A Nanobody on a Helical Protein from Bacteroidota: Swaps at the Interface

Let us begin with the surface the binder covers. It lies on a DUF4890 domain-containing protein from Bacteroidota, and it is mostly helical: acidic and basic side chains stand close together, with small or greasy ones such as alanine and valine between them. What should a nanobody place against such a mixed surface? Keep in mind that the structures and binding effects discussed here are computed predictions; nothing was measured.

Target sequence: MRTILTTLALAVGMSLMAQDANAGKDKKTPEERAAKRTEQMTKDLGLSSEQVAKVNTINLNFARYSSDVEAAGKGADVEGRTKALKAKRDAELKAVLTPEQYTKYEEIRAKKQADKKSKDAGN

Starting nanobody: QVQLQESGGGLVQPGGSLRLSCAASGSVSSLLFMGWYRQAPGKQREPVAISLSSGDTQYAEPVKGRFTISRDNAQNKVYLQMNSLKPEDTAVYYCWLVDLLANRLSWGQGTQVTVSS

Folding the sequences together gives this model.
């Protein structure tokens, strides 16, 4: 299967219903999620054109691997694999971003995480 | 395989205006960053302006208030309106494009802008 399939997509086992479910309300593919994240990071950090391209590659790989982890089901150590993917993404971003940009990235991520926990505690 | 073609450069007096255009041909996706860099003689290439796929824009400090980036998504063109030009704006101006879905960065050939009395 040629389409969006990478080595990652082959590991997942693709179906139209599974892709629609994953894109559900948001209707986002891994590629679209990565692009949205790259756009937000460009706004937040002031990325150069070369940094945009490298960051987009990192975000794309993360989005594809995360999609594979979710598709493998809940009994496949999703939490541990997701933690490893996030660590890899952050290490790669640290190599592409300046120290000042990476510090800002961490601050923004920590704030978003705190805001999410506050919202999840409601209702 | 995207080709970028700039136009609109030239010689202008201080205080004058120019409008640069850049046309993308070939296959592009729906999510594009488009922008402008410039390189003055003997200097490193520096950013000028960017139009994000959302339509948001960013400008380098030396050009804020004088330059305006805009785009035509139907034609895959980006423009740079340059007002109140100064000799310091003399450079080769390069169009660039990042296709976020194709994960590809492209550069144009550049157009010369010379601001001199």

In the starting model, CDR2 faces the target's Glu39 and Lys43. Phe33 of CDR1 rests against the target's Glu39, Thr42 and Val52, while CDR3 reaches along the target from Glu31 to Leu60. This design is our first incumbent. Each round tries one or two swaps on the incumbent of the moment, and a variant takes over only if it is predicted to bind better.

Round 1. We make one swap in CDR3, Leu100 to Phe. The leucine touches the target's Ala35, Thr38 and Asn56, and its backbone hydrogen-bonds to Asn56. Would you expect the variant to keep, gain or lose binding to the target?
Result: It is likely to lose a great deal of binding, so the incumbent stays. The model finds no placement it can trust, so there are no new contacts to interpret. Perhaps the bulkier aromatic ring suits this spot poorly.

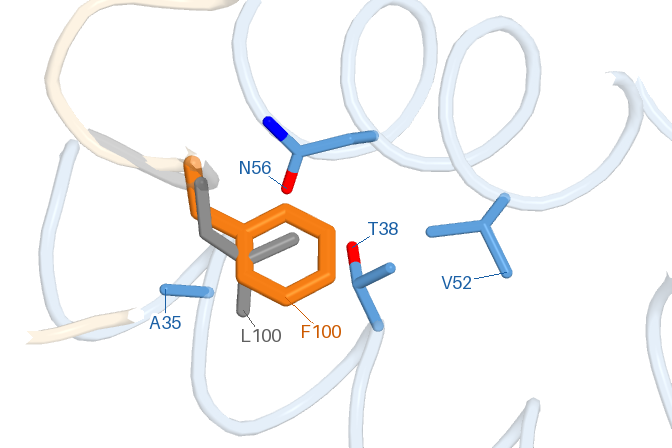
Leu100 to Phe, with the old side chain in gray, the new one in orange and the target's Ala35, Thr38, Val52 and Asn56 in blue. Here and below, any dashes link polar atoms that lie close in one sampled model; the text counts only contacts that most of the models share.

Round 2. Two swaps come together: Leu31 to Val in CDR1 and Asp56 to Ser in CDR2. Leu31 has only slight contact with the target's Ala35, whereas Asp56 forms a salt bridge with Lys43. Is the double variant a stronger or weaker binder than the incumbent?
Result: Much weaker, by prediction, and the incumbent stays. Val31 now sits against Ala35, but Ser56 has only a slight contact with Lys43. Elsewhere, Val98 loses Val52 and Leu100 loses Thr38. The missing charge pair may be part of the cost, though the two swaps are not separated.

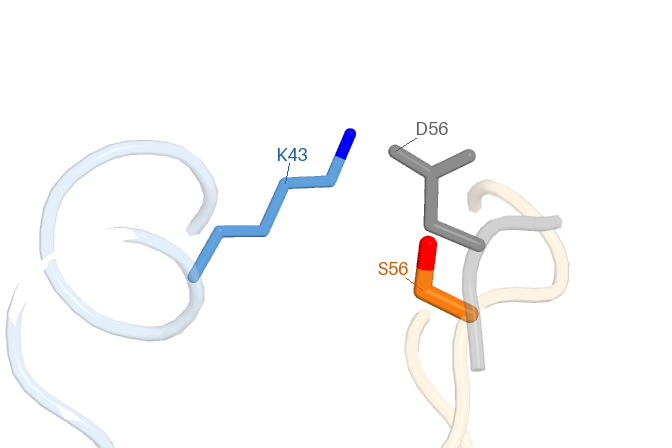
Asp56 to Ser, shown with the target's Lys43.

Round 3. Consider Leu105 to Trp in CDR3, where the leucine lies against the target's Ser49 and Glu50. Does the swap raise, lower or preserve binding?
Result: It is predicted to lower it, and the incumbent stays. Trp105 leaves Ser49 and Glu50 and touches Ala53 instead. Tyr37 gains a hydrogen bond to Ser49, and the backbone of Ser53 gains one to Glu39, yet these do not rescue the variant. Tryptophan may simply be too large here.

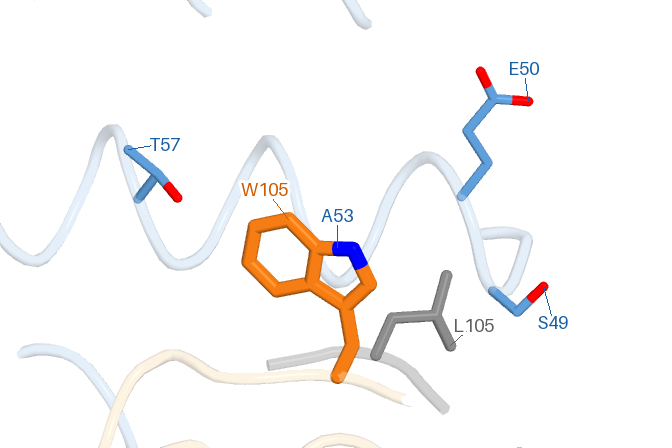
Leu105 to Trp, shown with the target's Ser49, Glu50, Ala53 and Thr57.

Round 4. Now Phe33 to His in CDR1. The phenylalanine touches the target's Glu39, Thr42 and Val52. Would you rate the swap as helping, hurting or neutral?
Result: It hurts, according to the prediction, and the incumbent stays. His33 touches the same three residues, so the contacts alone do not explain the drop. One plausible reason is that histidine is more polar than phenylalanine.

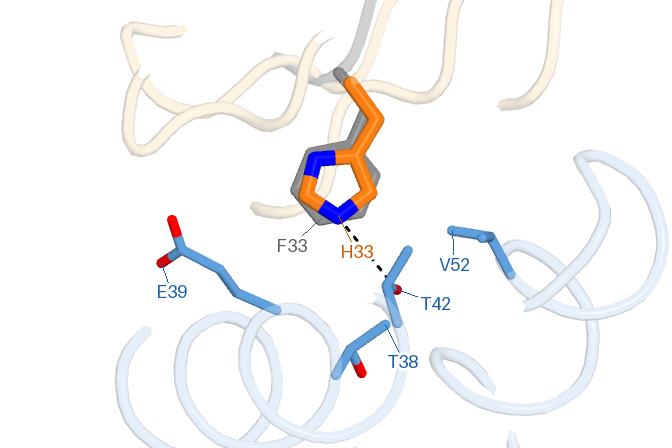
Phe33 to His, shown with the target's Thr38, Glu39, Thr42 and Val52.

Round 5. Leu100 to Phe returns, this time with Leu52 to Phe in CDR2. Leu52 touches the target's Glu39 and Lys43; Leu100 has the contacts we met in round 1. Should the pair keep, gain or lose binding?
Result: It is likely to lose a great deal, and the incumbent stays. Phe52 adds Thr42 to its contacts, and Phe100 keeps all those of the leucine. But the pose shifts: Phe33 trades Thr42 for Thr38, Asp56 comes near the like-charged Glu39, and Ser53 and the backbone of Ser54 each lose a hydrogen bond to Glu39. Those lost bonds may contribute. Phe100 also fared badly alone, so the share due to Phe52 is unknown.

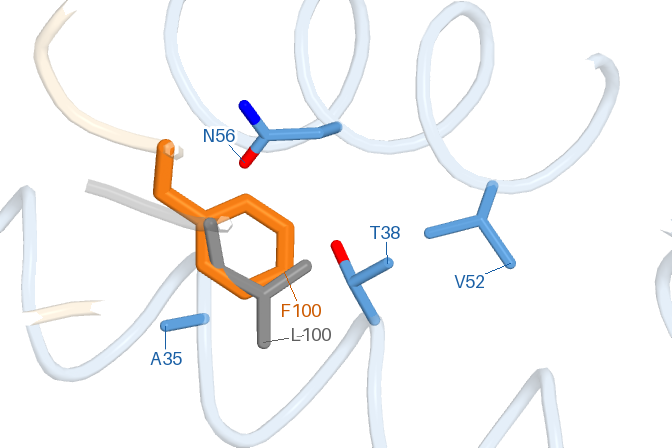
Leu100 to Phe in the double variant, shown with the target's Ala35, Thr38, Val52 and Asn56.

Round 6. We pair Phe33 to Leu with Gln58 to Tyr in CDR2. Phe33 touches Glu39, Thr42 and Val52 of the target; Gln58 only grazes Thr42, Lys43 and Gly46. Is this a stronger or weaker binder than the incumbent?
Result: Weaker, by prediction, and the incumbent stays. Leu33 retains its predecessor's contacts, while Tyr58 just grazes Lys43. Ser54 loses both its hydrogen bonds to Glu39, although the backbone of Ser53 gains one and Leu100 now touches Glu39. Losing Ser54's bonds may matter, but neither swap can be singled out.

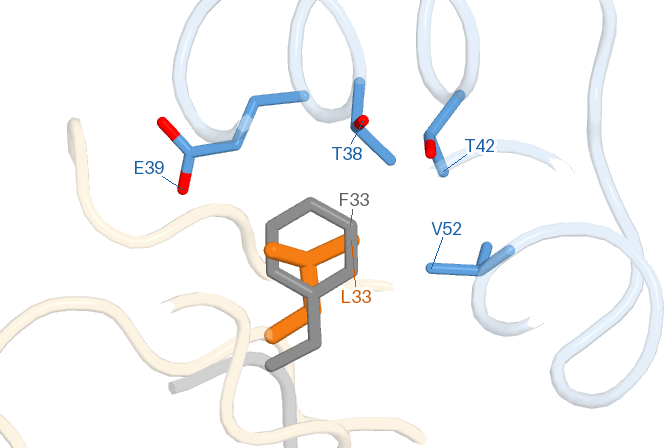
Phe33 to Leu, shown with the target's Thr38, Glu39, Thr42 and Val52.

Round 7. Take Ser53 to Thr in CDR2. The serine hydrogen-bonds to the target's Glu39. Does the swap raise, lower or preserve binding?
Result: It is predicted to preserve it, about level with the incumbent, which stays. Thr53 has only a faint contact with Glu39 and no hydrogen bond. Perhaps that single bond contributed little.

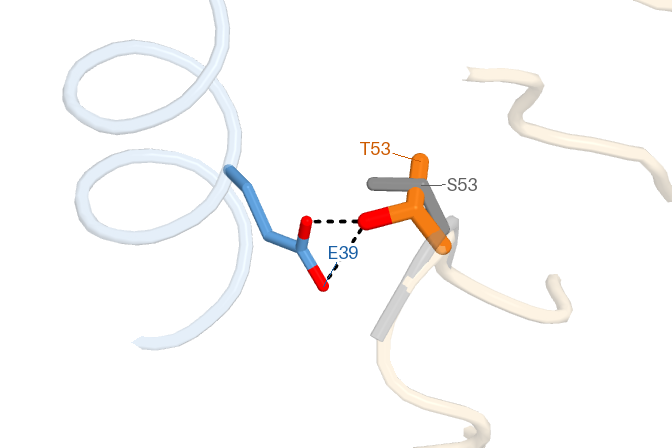
Ser53 to Thr, shown with the target's Glu39.

Round 8. Two greasy residues become charged: Phe33 to Lys and Leu105 to Asp. The first touches the target's Glu39, Thr42 and Val52, the second Ser49 and Glu50. Helpful, harmful or neutral?
Result: Very harmful, the prediction says, and the incumbent stays. Neither new side chain has a placement we can rely on. Charge may be a poor replacement for hydrophobic contact here, but the swaps are not separated.

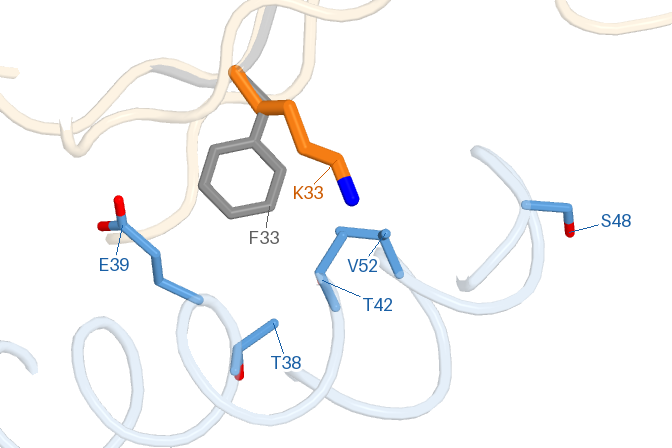
Phe33 to Lys, shown with the target's Thr38, Glu39, Thr42, Ser48 and Val52.

Round 9. In CDR3, Asn103 to Ser. The asparagine hydrogen-bonds to the target's Asn56 and Thr57 and rests on Leu60. Is the variant expected to keep, gain or lose binding?
Result: It is likely to gain binding, and it becomes the incumbent. Ser103 keeps both hydrogen bonds, adds one from its side chain to the backbone of Thr57, and rests on Thr57 rather than Leu60. Phe33 gains Thr38, Gln58 settles on Lys43, and Asp56 comes near Glu39; Leu100 loses Thr38 and Leu101 loses Glu32. A smaller polar side chain seems to suit this spot.

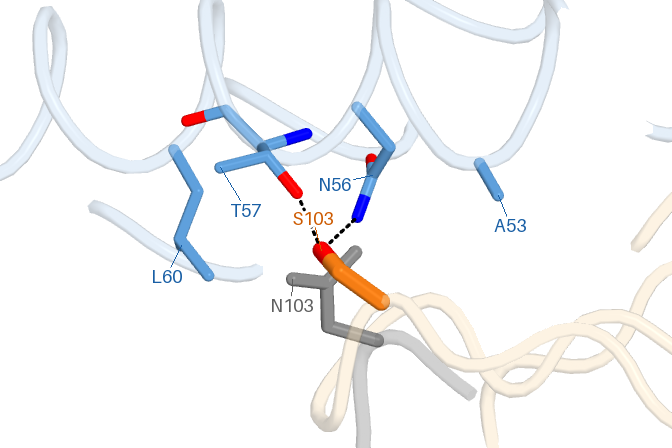
Asn103 to Ser, shown with the target's Ala53, Asn56, Thr57 and Leu60.

Round 10. On the new incumbent we try Leu52 to Lys with Leu100 to Gln. Leu52 now touches the target's Glu39, Thr42 and Lys43; Leu100 touches Ala35 and Asn56, with its backbone hydrogen bond to Asn56. Stronger or weaker than the incumbent?
Result: Much weaker, by prediction, and the incumbent stays. Lys52 keeps only Glu39. Gln100 stays on Ala35, keeps the backbone bond, and adds a side-chain hydrogen bond to the backbone of Glu31. Leu32 gains Ala35, Thr38 and Asn56, but Asp56 loses its salt bridge with Lys43, and Ser103 loses its bonds to Asn56 and the Thr57 backbone. A lysine near the target's Lys43 may be unwelcome, though the pair cannot be untangled.

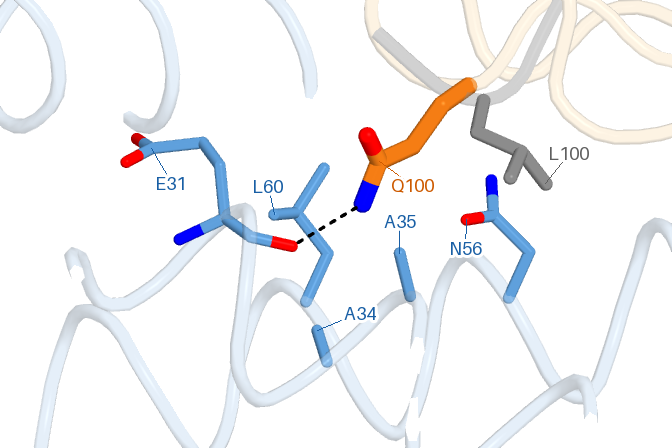
Leu100 to Gln, shown with the target's Glu31, Ala34, Ala35, Asn56 and Leu60.

Round 11. Back in CDR2, we join Ser53 to Tyr with Gln58 to Leu. Ser53 hydrogen-bonds to the target's Glu39, and Gln58 rests on Lys43. Do these swaps raise, lower or preserve binding?
Result: They are predicted to raise it, and the double variant becomes the incumbent. Tyr53 lies against Ala35 and Lys36, with a backbone hydrogen bond to Glu39; Leu58 stays on Lys43. The pose shifts, bringing Leu32 onto Ala35 and Asn56 while Leu100 loses its packing against Asn56. The larger tyrosine may help by covering more surface, but the credit belongs to the pair.

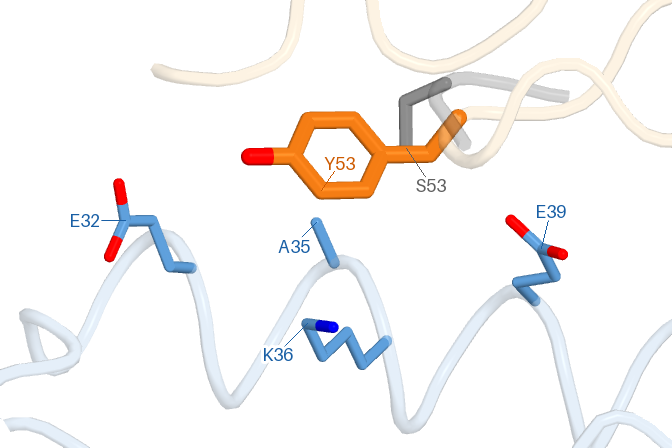
Ser53 to Tyr, shown with the target's Glu32, Ala35, Lys36 and Glu39.

Round 12. Next door is Tyr59, which has no steady contact with the target. We swap Tyr59 to Asp. Helpful, harmful or neutral?
Result: Neutral, by prediction, and the incumbent stays. Asp59 has no steady contact either, though Leu58 gains Thr42. A position this detached probably has little to lose.

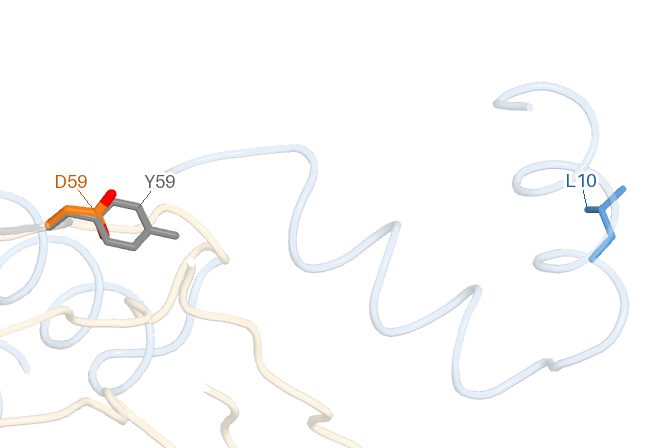
Tyr59 to Asp, shown with the target's Leu10.

Round 13. We return to Asp56, now alone, and swap Asp56 to Leu. The aspartate contacts and salt-bridges the target's Lys43, but sits close to the like-charged Glu39. Will binding be kept, gained or lost?
Result: Some is likely to be lost, and the incumbent stays. Leu56 still touches Lys43, and Ser103 gains contact with Asn56, but the salt bridge is gone. That loss seems to outweigh any relief from being near Glu39.

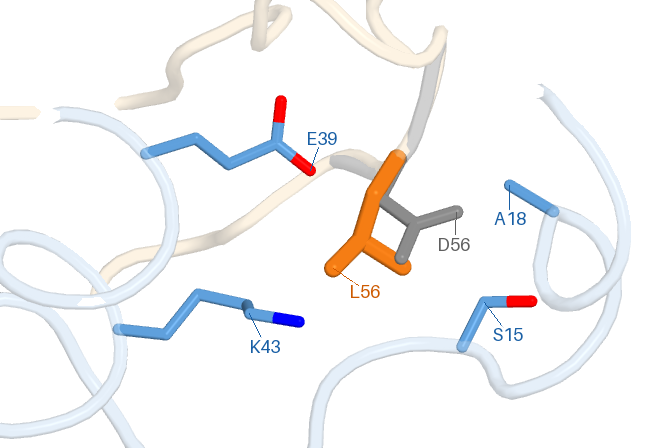
Asp56 to Leu, shown with the target's Ser15, Ala18, Glu39 and Lys43.

Round 14. Phe33 to Pro is combined with Ser54 to Asp. Phe33 touches the target's Thr38, Glu39, Thr42 and Val52; Ser54 has two hydrogen bonds to Glu39, one from its backbone. Stronger or weaker than the incumbent?
Result: Much weaker, by prediction, and the incumbent stays. Pro33 only brushes Glu39 and Val52. Asp54 keeps the backbone bond and gains a salt bridge with Lys43, but brings like charge near Glu39. The pose shifts: Leu100 gains Glu39 and Asn56, Leu32 loses Ala35 and Asn56, and Tyr53 loses Ala35. The lost aromatic contact may matter, but the swaps remain entangled.

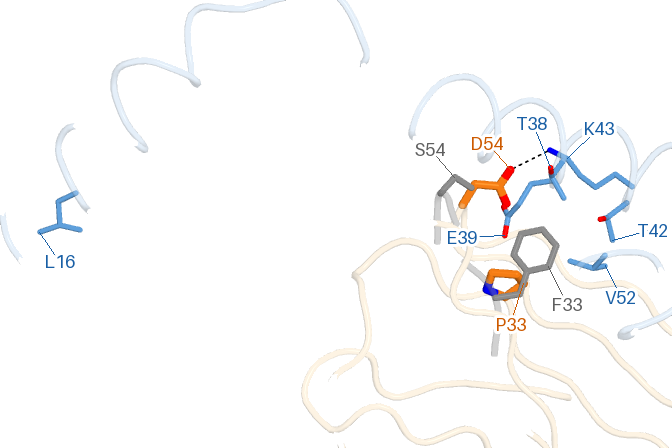
Phe33 to Pro and Ser54 to Asp, shown with the target's Leu16, Thr38, Glu39, Thr42, Lys43 and Val52.

Round 15. What if the charge at 56 is kept but the side chain lengthened? We swap Asp56 to Glu, together with Leu58 to Phe. Asp56 has the contacts described in round 13, and Leu58 rests on the target's Lys43. Does binding rise, fall or hold?
Result: It is predicted to fall, and the incumbent stays. Glu56 keeps the salt bridge and the nearness to Glu39 but no longer packs against Lys43; Phe58 does. The pose shifts, and Ser103 gains Asn56. These contacts do not clearly explain the drop, nor can we say which swap causes it.

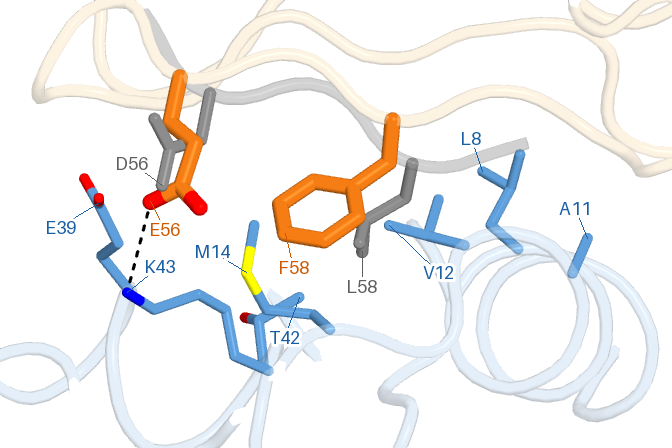
Asp56 to Glu and Leu58 to Phe, shown with the target's Leu8, Ala11, Val12, Met14, Glu39, Thr42 and Lys43.

Round 16. Two modest-looking swaps: Phe33 to Val and Leu105 to Ile. Phe33 touches the target's Thr38, Glu39, Thr42 and Val52; Leu105 touches Ser49 and Glu50. Do they help, hurt or make no difference?
Result: They hurt, by prediction, and the incumbent stays. Val33 merely grazes Glu39, while Ile105 keeps both its contacts. In a shifted pose, Tyr53 trades Lys36 for Glu39, Leu100 gains Asn56, and Leu32 loses Ala35 and Asn56. Valine may be too small at 33, though the pair is not separated.

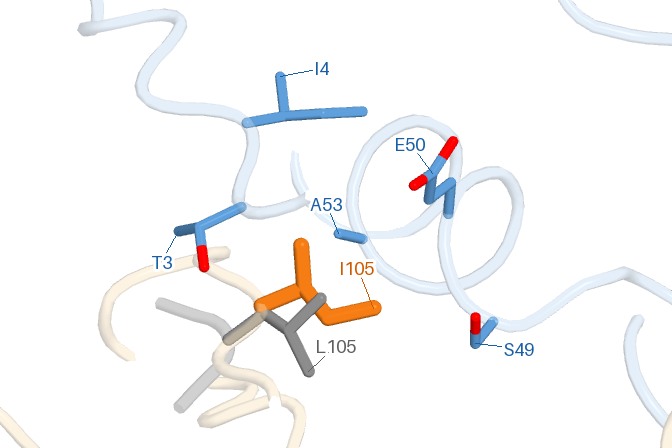
Leu105 to Ile, shown with the target's Thr3, Ile4, Ser49, Glu50 and Ala53.

Round 17. If smaller is doubtful, what about larger? Phe33 to Trp replaces a ring that touches the target's Thr38, Glu39, Thr42 and Val52. Should binding be kept, gained or lost?
Result: A great deal is likely to be lost, and the incumbent stays. Yet Trp33 keeps all four contacts and adds a hydrogen bond to Glu39. Around it the pose shifts: Leu31 gains Glu31, Tyr53 gains Glu39 and Leu100 gains Asn56, but Leu32 loses Ala35 and Asn56, and Tyr37 loses its hydrogen bond to the Ser49 backbone. The extra bulk may be disturbing its neighbors.

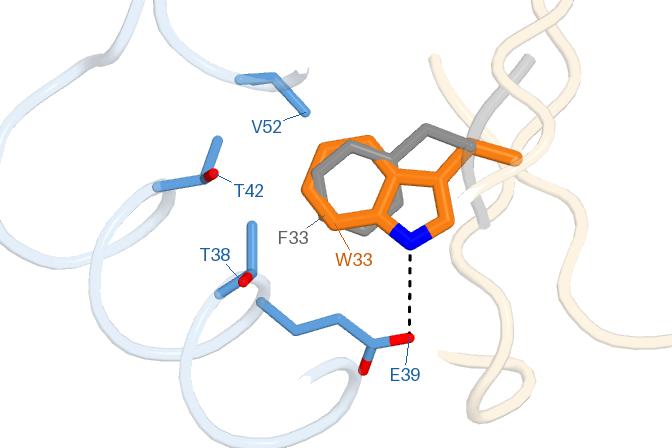
Phe33 to Trp, shown with the target's Thr38, Glu39, Thr42 and Val52.

Round 18. Leu100 to Met keeps the position hydrophobic. The leucine touches the target's Ala35, and its backbone hydrogen-bonds to Asn56. Is the variant stronger or weaker than the incumbent?
Result: Neither; it is predicted to be about on par, and the incumbent stays. Met100 keeps both interactions and adds Glu31 and Glu32, while Ser103 gains Asn56 in a shifted pose. Methionine is also hydrophobic and not aromatic, which may be why it is tolerated.

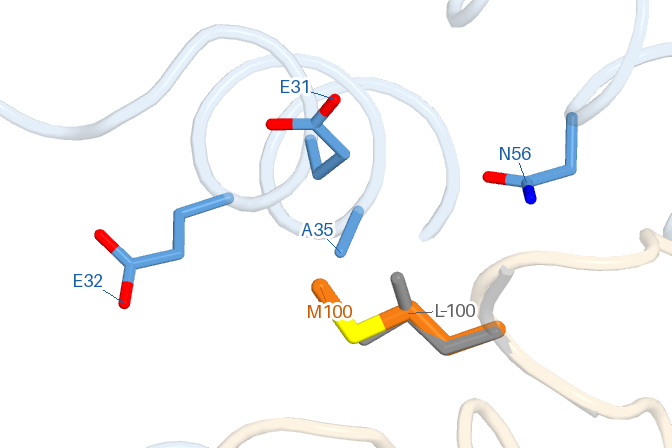
Leu100 to Met, shown with the target's Glu31, Glu32, Ala35 and Asn56.

Round 19. Phe33 to Ala is joined by Leu58 to Tyr. Phe33 has the four contacts listed in round 17, and Leu58 rests on the target's Lys43. Does binding rise, fall or hold?
Result: It is predicted to fall, and the incumbent stays. Ala33 hardly reaches Val52, while Tyr58 remains on Lys43. The pose shifts: Leu32 gains Thr38 and Val52, Ser103 gains Asn56, and Tyr53 loses Lys36 and its backbone bond to Glu39. Alanine probably leaves too little side chain at 33, but again two swaps moved together.

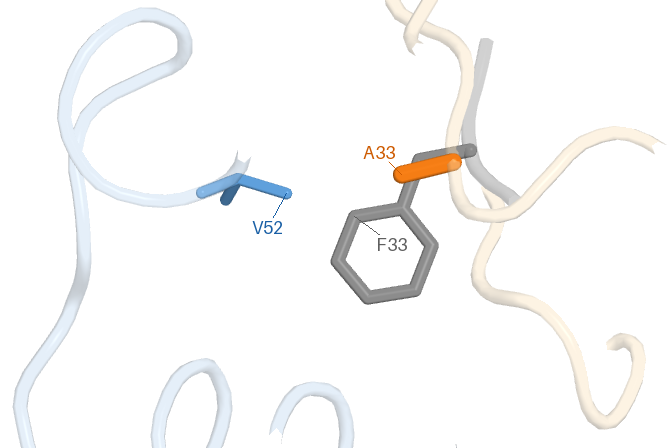
Phe33 to Ala, shown with the target's Val52.

The best design overall is therefore the incumbent from round 11, carrying Asn103 to Ser, Ser53 to Tyr and Gln58 to Leu. It is predicted to bind far better than the starting nanobody.

Final nanobody: QVQLQESGGGLVQPGGSLRLSCAASGSVSSLLFMGWYRQAPGKQREPVAISLYSGDTLYAEPVKGRFTISRDNAQNKVYLQMNSLKPEDTAVYYCWLVDLLASRLSWGQGTQVTVSS

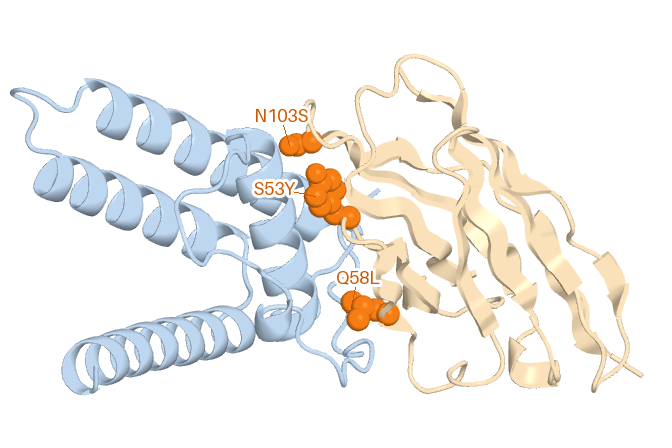
The whole final complex, with the target in pale blue, the binder in pale orange, and the side chains changed from the start, at 53, 58 and 103, as orange spheres.

So what does this target want from a binder? The predictions favor phenylalanine at 33, against Thr38, Glu39, Thr42 and Val52: histidine and tryptophan each fare worse alone, and every other replacement fares worse in company. At 56 they favor aspartate facing Lys43; leucine alone costs binding, and serine and glutamate do no better in pairs. At 100, a leucine or methionine near Ala35 is favored, and phenylalanine is best avoided. At 103, serine is preferred to asparagine beside Asn56 and Thr57. At 105, leucine against Ser49 and Glu50 is preferred to tryptophan.

Other lessons are less certain. Tyrosine at 53 and leucine at 58 look favorable together, but were never tested apart. Leucine at 52 is the safer choice, since phenylalanine and lysine were tried there only in poor pairs. Position 59 appears free to vary. Above all, a longer list of contacts does not guarantee stronger predicted binding, as Trp33 shows.